Design review of a nanobody against a Niabella acylphosphatase-like domain-containing protein

Target sequence: MITIEISIKGAPVHAAILEQLEQKARELSITGTLTRNSDGTSVLLSSGTEADVTNYVNWFENLSRQQGFRPEVKNIAFKAFYKFSVS

Starting nanobody: QVQLQESGGGLVQAGGSLRLSCAASGRAFSLYNMGWFRKAPGKEREFVAAISRSGGSTYYADSVKGRFAFSRDNAKNTVYLQMNSLKPEDTAVYYCVADLGFWLDGLRRSDNSYWGQGTQVTVSS

Predicted structure:
Amino acid sequence: MITIEISIKGAPVHAAILEQLEQKARELSITGTLTRNSDGTSVLLSSGTEADVTNYVNWFENLSRQQGFRPEVKNIAFKAFYKFSVS
Amino acid sequence: QVQLQESGGGLVQAGGSLRLSCAASGRAFSLYNMGWFRKAPGKEREFVAAISRSGGSTYYADSVKGRFAFSRDNAKNTVYLQMNSLKPEDTAVYYCVADLGFWLDGLRRSDNSYWGQGTQVTVSS
């Protein structure tokens, strides 16, 4: 089990994108959070097996290119989540 | 954190072949995009090749296209650089690099990349 932190800067994550993030997370058994901060950044925490998180990050990389995002990615200590939540 | 160890370097005659390996230790190897850079005496460090975390995309410097092939084996936490038709100009210390950032952008920036110790490749004429 691993956790990956993705920081999205420069642009807000619109509602249609939030729905895609949630749907894909459920499909790949990803738990975690997406937090939208007042400074315009969003932080995505993704937890799961190494294989599942790898698939989610690969998918998100393609989505980011379509949207013009240039997120920063960090490997952090594992965090357990009950589900995938948006705030 | 990932630690990288290169192997497979050595002395080879021009026209010959070598296969470099880079073994990774630490968690989450499959999440890293991987690359090779090289440093020859008197020259700046030079990009050689990159492979995506999925293994589905590869990119090569023009000077090595058609001669080098980059591959990865996530089950063994290892990447390989097959170097064919070697030239004296390929003489350098070769460094394996791992980066969690997006594809080529992360590798080109290199400020958040993990680097191996390097392995010497010497191509004699």

The site on this Niabella protein ran along a helix from Glu50 to Arg65 and onto neighbouring strands and loops. In the starting binder, CDR1 hydrogen-bonded to target Glu50 and Thr54 and set Leu31 against a largely hydrophobic patch. Arg53 of CDR2 paired with target Glu61. In CDR3, Leu100 lay along a strand, Phe102 sat between that strand and the helix, and Asp105 paired with target Arg70.

Residues are numbered sequentially along each chain, not by an antibody scheme. All structures and binding effects described here were computed, not measured.

The Asp105→Glu mutation in CDR3 seemed not to matter for predicted binding. Aspartate had formed a salt bridge with target Arg70, whereas the longer glutamate found no lasting partner. That bridge probably contributed little, and the starting design remained the current lead.

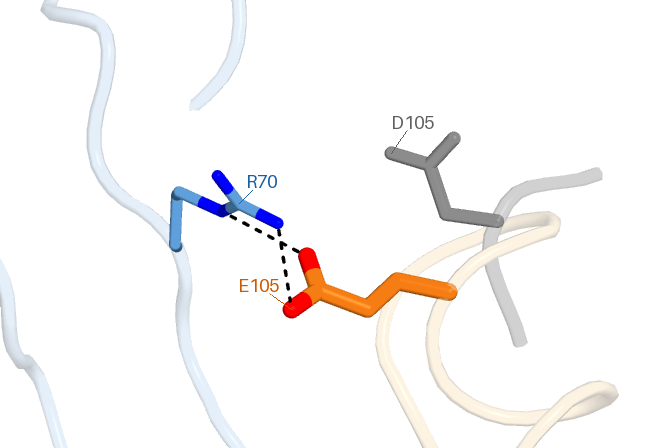
Binder Asp105→Glu beside target Arg70, with the old side chain in gray, the new one in orange and the target in blue. Each close-up shows one of several predicted models, with close polar atoms joined by dashes; some don't hold up in repeat predictions, and the text doesn't count them.

Following Ala28→Gly + Ser52→Lys, predicted affinity increased over the current lead. In CDR1, residue 28 kept its backbone hydrogen bond to target Glu50. In CDR2, Ser52 had made no consistent contact, while lysine reached target Glu61 to form a salt bridge, though close to the like charge of target Arg65. Binder Arg27 also gained packing against target Ile2, and both it and binder Tyr32 gained hydrogen bonds to target Asn75. The new charge pair or a resettled CDR1 could have been responsible, and both mutations were carried forward.

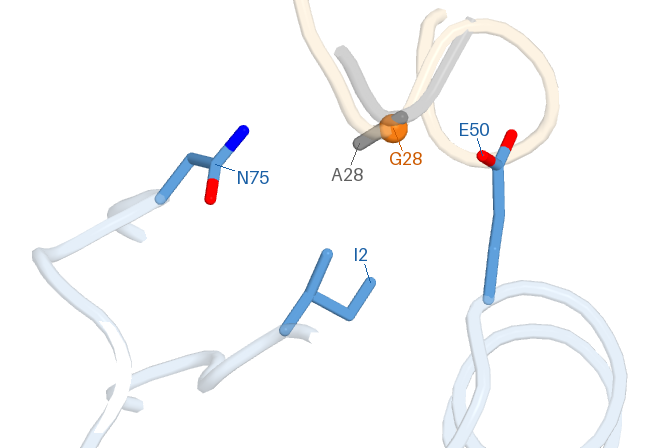
Binder Ala28→Gly with target Ile2, Glu50 and Asn75.

As I read the prediction, Leu100→Asp was a large loss for binding. This CDR3 leucine had rested against target Val73, Lys74 and Asn75, and the mutant could not be placed reliably on the target. Despite the nearby lysine, the strand seemed to favor nonpolar packing over a short carboxylate, which is costly to strip of water.

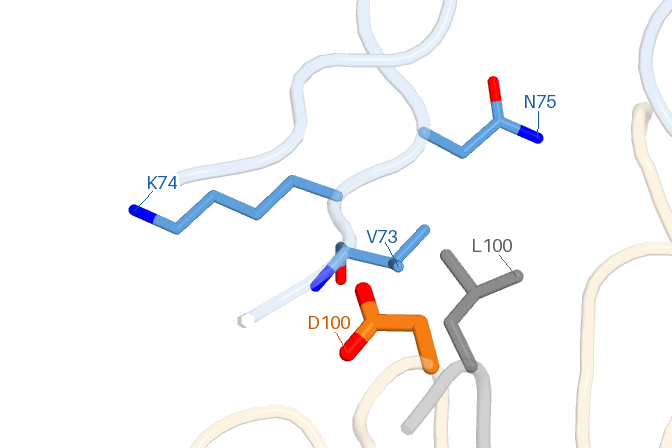
Binder Leu100→Asp with target Val73, Lys74 and Asn75.

In models of the complex, the Leu31→Ile mutant bound more favorably than the current lead. Leucine in this CDR1 position had touched target Ile2, Ile4, Val53, Thr54 and Val57. Isoleucine kept only Ile4, Thr54 and Val57, and binder Arg27 lost its packing on target Ile2. The contacts did not explain the gain, although a beta-branched side chain may have suited the local shape. Ile31 was kept.

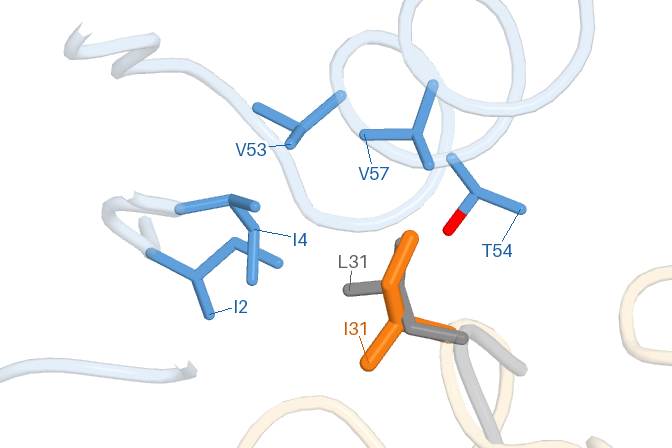
Binder Leu31→Ile with target Ile2, Ile4, Val53, Thr54 and Val57.

Between the current lead and the Ser30→Asn + Phe102→Pro mutant, the better predicted binder was the lead, by far. Binder Ser30 had hydrogen-bonded to target Glu50 and Thr54, and binder Phe102 had nestled among target Val57, Phe60, Glu61, Ser64, Pro71 and Val73. No dependable binding mode emerged for the mutant. Proline removed the aromatic ring and would constrain CDR3, while asparagine may have been too long for serine's bonds, so either could have done the damage.

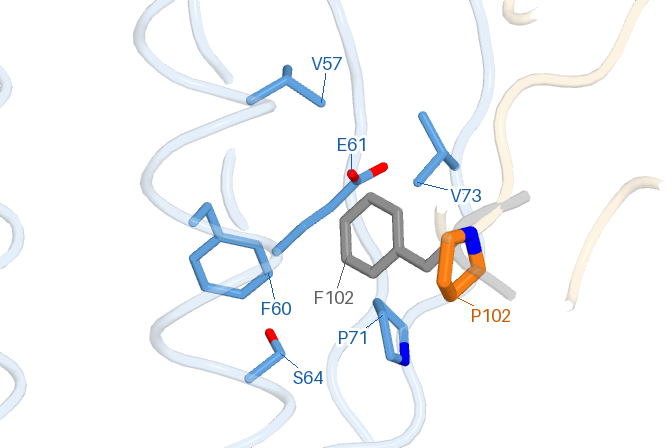
Binder Phe102→Pro with target Val57, Phe60, Glu61, Ser64, Pro71 and Val73.

Phe29→Glu + Phe102→Ala appeared to hurt predicted binding severely. The mutant's position on the target was uncertain. Binder Phe29 had bonded to target Glu50 through its backbone, so glutamate there may have brought like charges together. Alanine at 102 would have left the ring's mostly hydrophobic pocket unfilled. The two effects could not be separated.

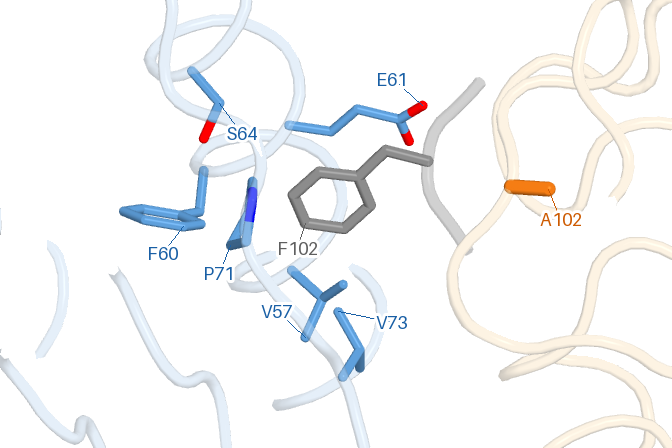
Binder Phe102→Ala, laid onto the earlier design's pose, with target Val57, Phe60, Glu61, Ser64, Pro71 and Val73.

With Trp103→Tyr in CDR3, computed affinity rose above that of the current lead. Tryptophan had lain against target Ser64, Arg65 and Pro71. Tyrosine packed against target Glu61, Ser64 and Arg65, and its backbone bonded to Glu61. It also hydrogen-bonded to the target's Ser64 side chain and to the backbone of Ser64, Arg65 and Phe69. A smaller ring bearing a hydroxyl probably suited the exposed polar groups at the helix end. This mutant became the current lead.

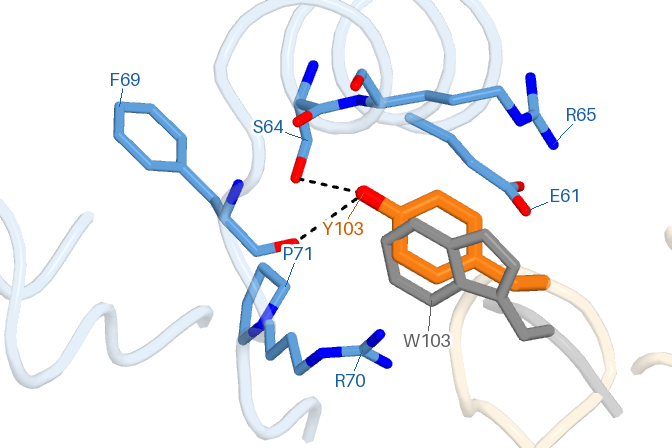
Binder Trp103→Tyr with target Glu61, Ser64, Arg65, Phe69, Arg70 and Pro71.

I took Ser30→Lys + Asp105→Asn to be a heavy loss for predicted binding. The lead's hydrogen bonds from Ser30 to target Glu50 and Thr54, and its salt bridge to target Arg70, gave way to a complex too uncertain to interpret. Since that bridge had seemed dispensable earlier, I suspected the bulky lysine, though it was not tested alone.

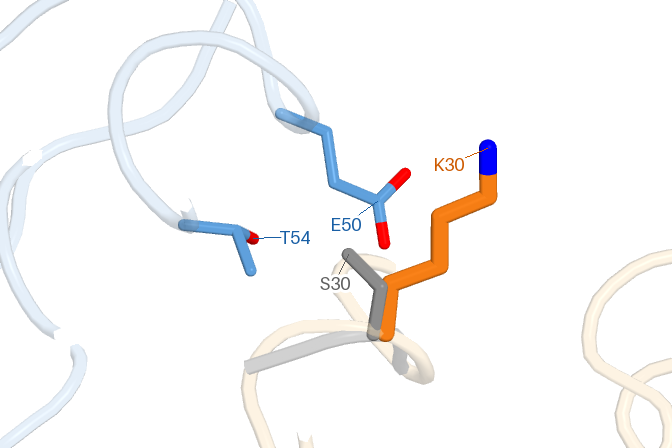
Binder Ser30→Lys with target Glu50 and Thr54.

When modelled with the target, the Gly28→Leu mutant bound far less favorably than the current lead. Glycine had only grazed target Ile2 and Glu50, and with leucine the binder found no convincing placement. The loop may have lacked room for a side chain, or needed backbone angles that glycine adopts most easily.

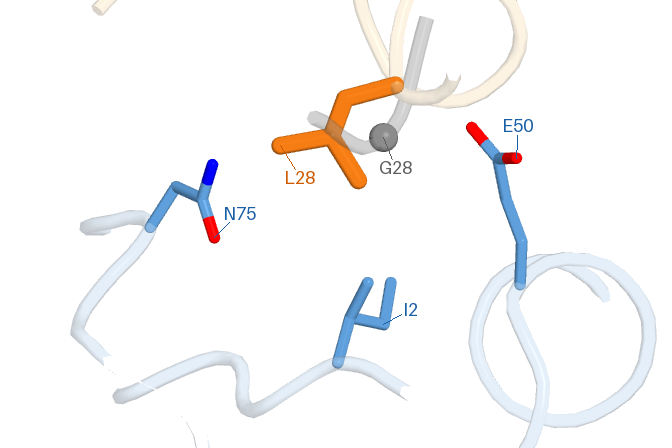
Binder Gly28→Leu with target Ile2, Glu50 and Asn75.

Of the current lead and the Phe102→Tyr mutant, the lead was predicted to bind much better. Tyrosine retained target Glu61 and Pro71 but lost Val57, Phe60, Ser64 and Val73. Binder Lys52 and Tyr103 also lost their hold on target Glu61. The pocket apparently could not accommodate an added hydroxyl, and the displaced ring may have disturbed its neighbours.

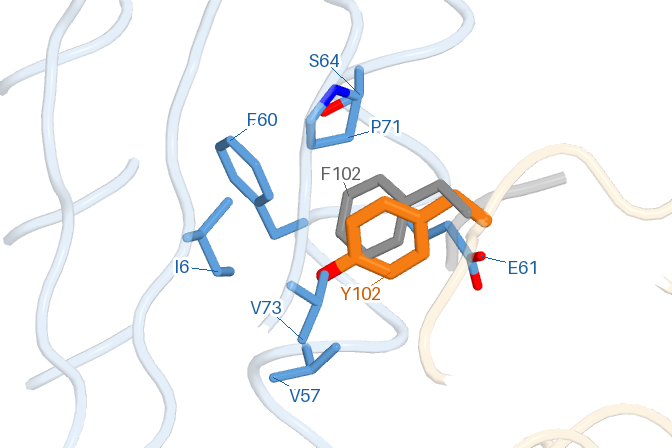
Binder Phe102→Tyr with target Ile6, Val57, Phe60, Glu61, Ser64, Pro71 and Val73.

Tyr32→Phe + Leu100→Lys looked very harmful to modelled binding. No trustworthy arrangement of the complex was found. Phenylalanine lacked the hydroxyl that presumably linked binder Tyr32 to target Asn75, and lysine put a positive charge where leucine had packed beside target Lys74. Either change was a plausible cause.

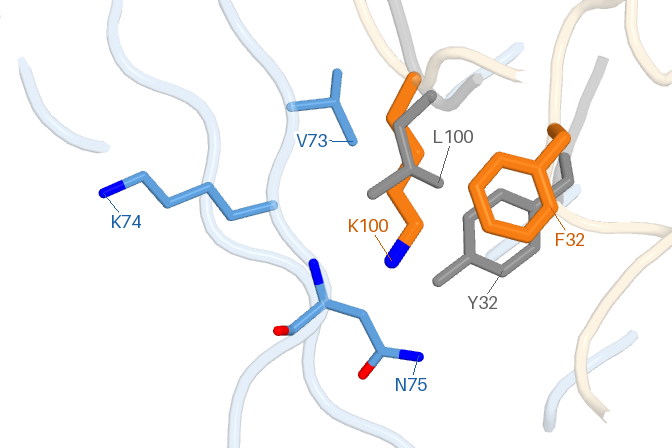
Binder Tyr32→Phe + Leu100→Lys with target Val73, Lys74 and Asn75.

After Phe29→Asn, expected affinity fell far below that of the current lead. Phe29's only steady link to the target had been its backbone bond to Glu50, yet the mutant had no well-defined pose. That contact did not account for the result; the ring may have supported CDR1 from within the nanobody.

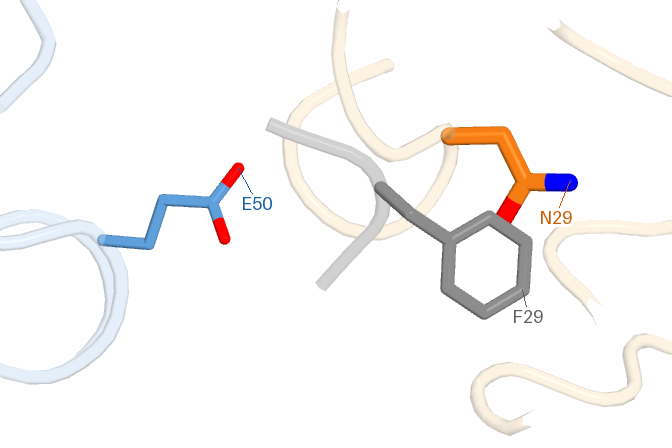
Binder Phe29→Asn with target Glu50.

To my eye, Tyr103→Asn was a predicted loss for binding. Asparagine kept the backbone bond to target Glu61 and hydrogen-bonded to target Arg65, but gave up the ring's packing and the bonds to target Ser64 and Phe69. Polarity without tyrosine's reach and surface seemed insufficient.

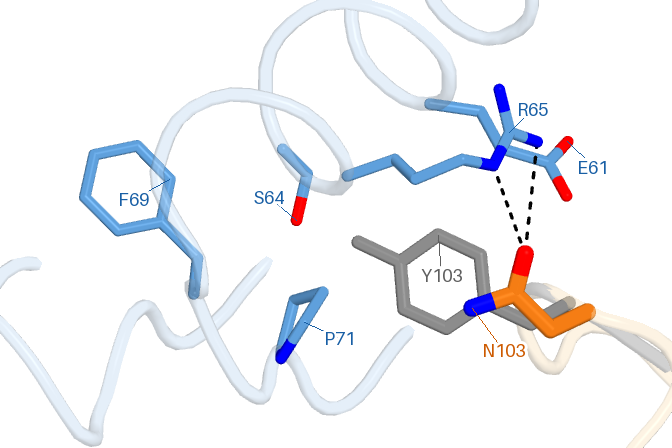
Binder Tyr103→Asn with target Glu61, Ser64, Arg65, Phe69 and Pro71.

In the computed complex, the Ser30→Lys + Tyr103→His mutant bound much less favorably than the current lead. Lys30 kept its backbone bond and packing with target Glu50, but lost serine's other bonds to Glu50 and Thr54 and formed no salt bridge in return. His103 kept only the backbone bond to target Glu61 and packing on target Arg65. Hydrogen bonding thinned at both ends of the helix, and both losses may have mattered.

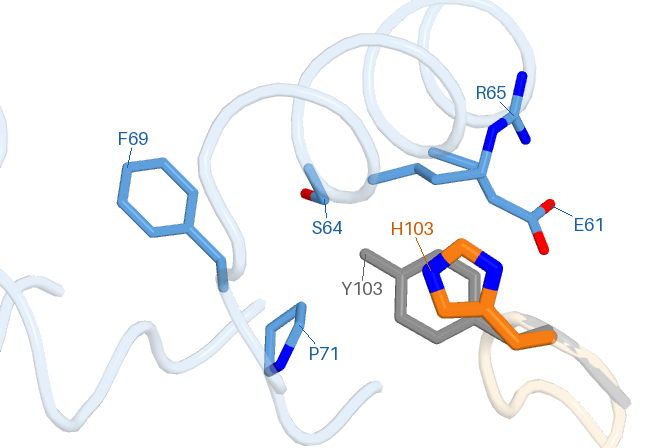
Binder Tyr103→His with target Glu61, Ser64, Arg65, Phe69 and Pro71.

Between the current lead and the Gly28→Ala mutant, the prediction strongly preferred the lead. Restoring alanine added packing against target Ile2 and Glu50, while binder Tyr103 lost a hydrogen bond to target Ser64. Together with the leucine result, this suggested that even a methyl group here shifted the binder's seating, and that Gly28 mattered in its own right in this background.

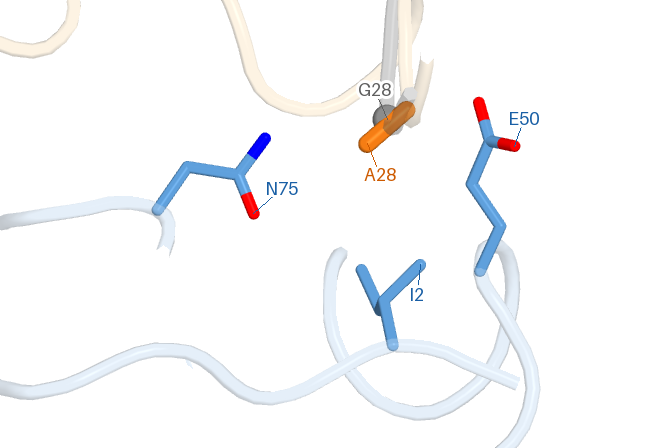
Binder Gly28→Ala with target Ile2, Glu50 and Asn75.

Arg53→Gln in CDR2 seemed to weaken predicted binding greatly. Arginine had leaned on target Val57 and formed a salt bridge with target Glu61, whereas the mutant could not be positioned with confidence. The shorter, neutral glutamine probably could not replace that combination of reach and charge, even with binder Lys52 present.

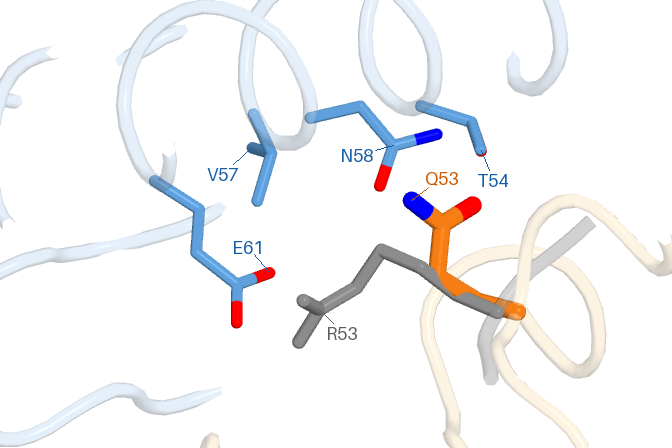
Binder Arg53→Gln, laid onto the earlier design's pose, with target Thr54, Val57, Asn58 and Glu61.

The best design overall carried Ala28→Gly + Leu31→Ile + Ser52→Lys + Trp103→Tyr. It was predicted to bind far better than the starting nanobody, with a confidently modelled interface.

Final sequence: QVQLQESGGGLVQAGGSLRLSCAASGRGFSIYNMGWFRKAPGKEREFVAAIKRSGGSTYYADSVKGRFAFSRDNAKNTVYLQMNSLKPEDTAVYYCVADLGFYLDGLRRSDNSYWGQGTQVTVSS

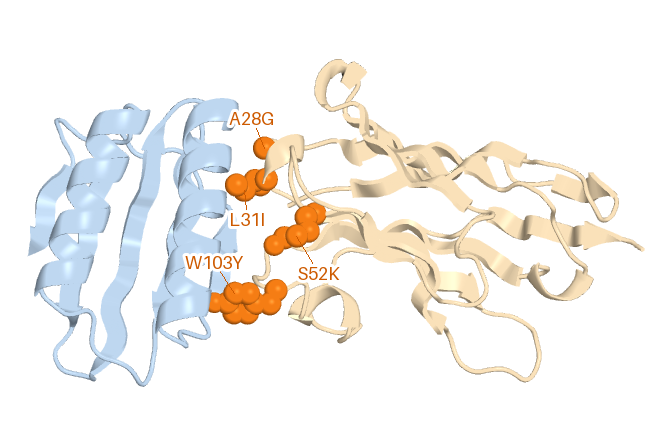
The whole final complex, with the target in pale blue, the binder in pale orange and side chains that differ from the start as orange spheres.

The predictions favored a nonpolar core on the binder: Phe102 in the pocket around target Phe60, Ile31 against target Ile4 and Val57, and Leu100 along target Val73 to Asn75. Around it they favored hydrogen bonds at both ends of the target helix, from a small Ser30 to target Glu50 and Thr54, and from an aromatic, hydroxyl-bearing Tyr103 to the region of target Ser64. They also favored positive charge facing target Glu61, supplied by binder Arg53 and Lys52, and a CDR1 that retained Gly28 and Phe29. Support for binder Ser30, Tyr32 and Lys52 came only from paired mutations, and the salt bridge to target Arg70 appeared optional.

On the binder, the predictions argued against a side chain at 28, a polar replacement at 29, charge at 100, an added hydroxyl at 102, a short side chain at 103 and loss of the arginine at 53. Less directly, they also disfavored enlarging residue 30 or removing the ring at 102.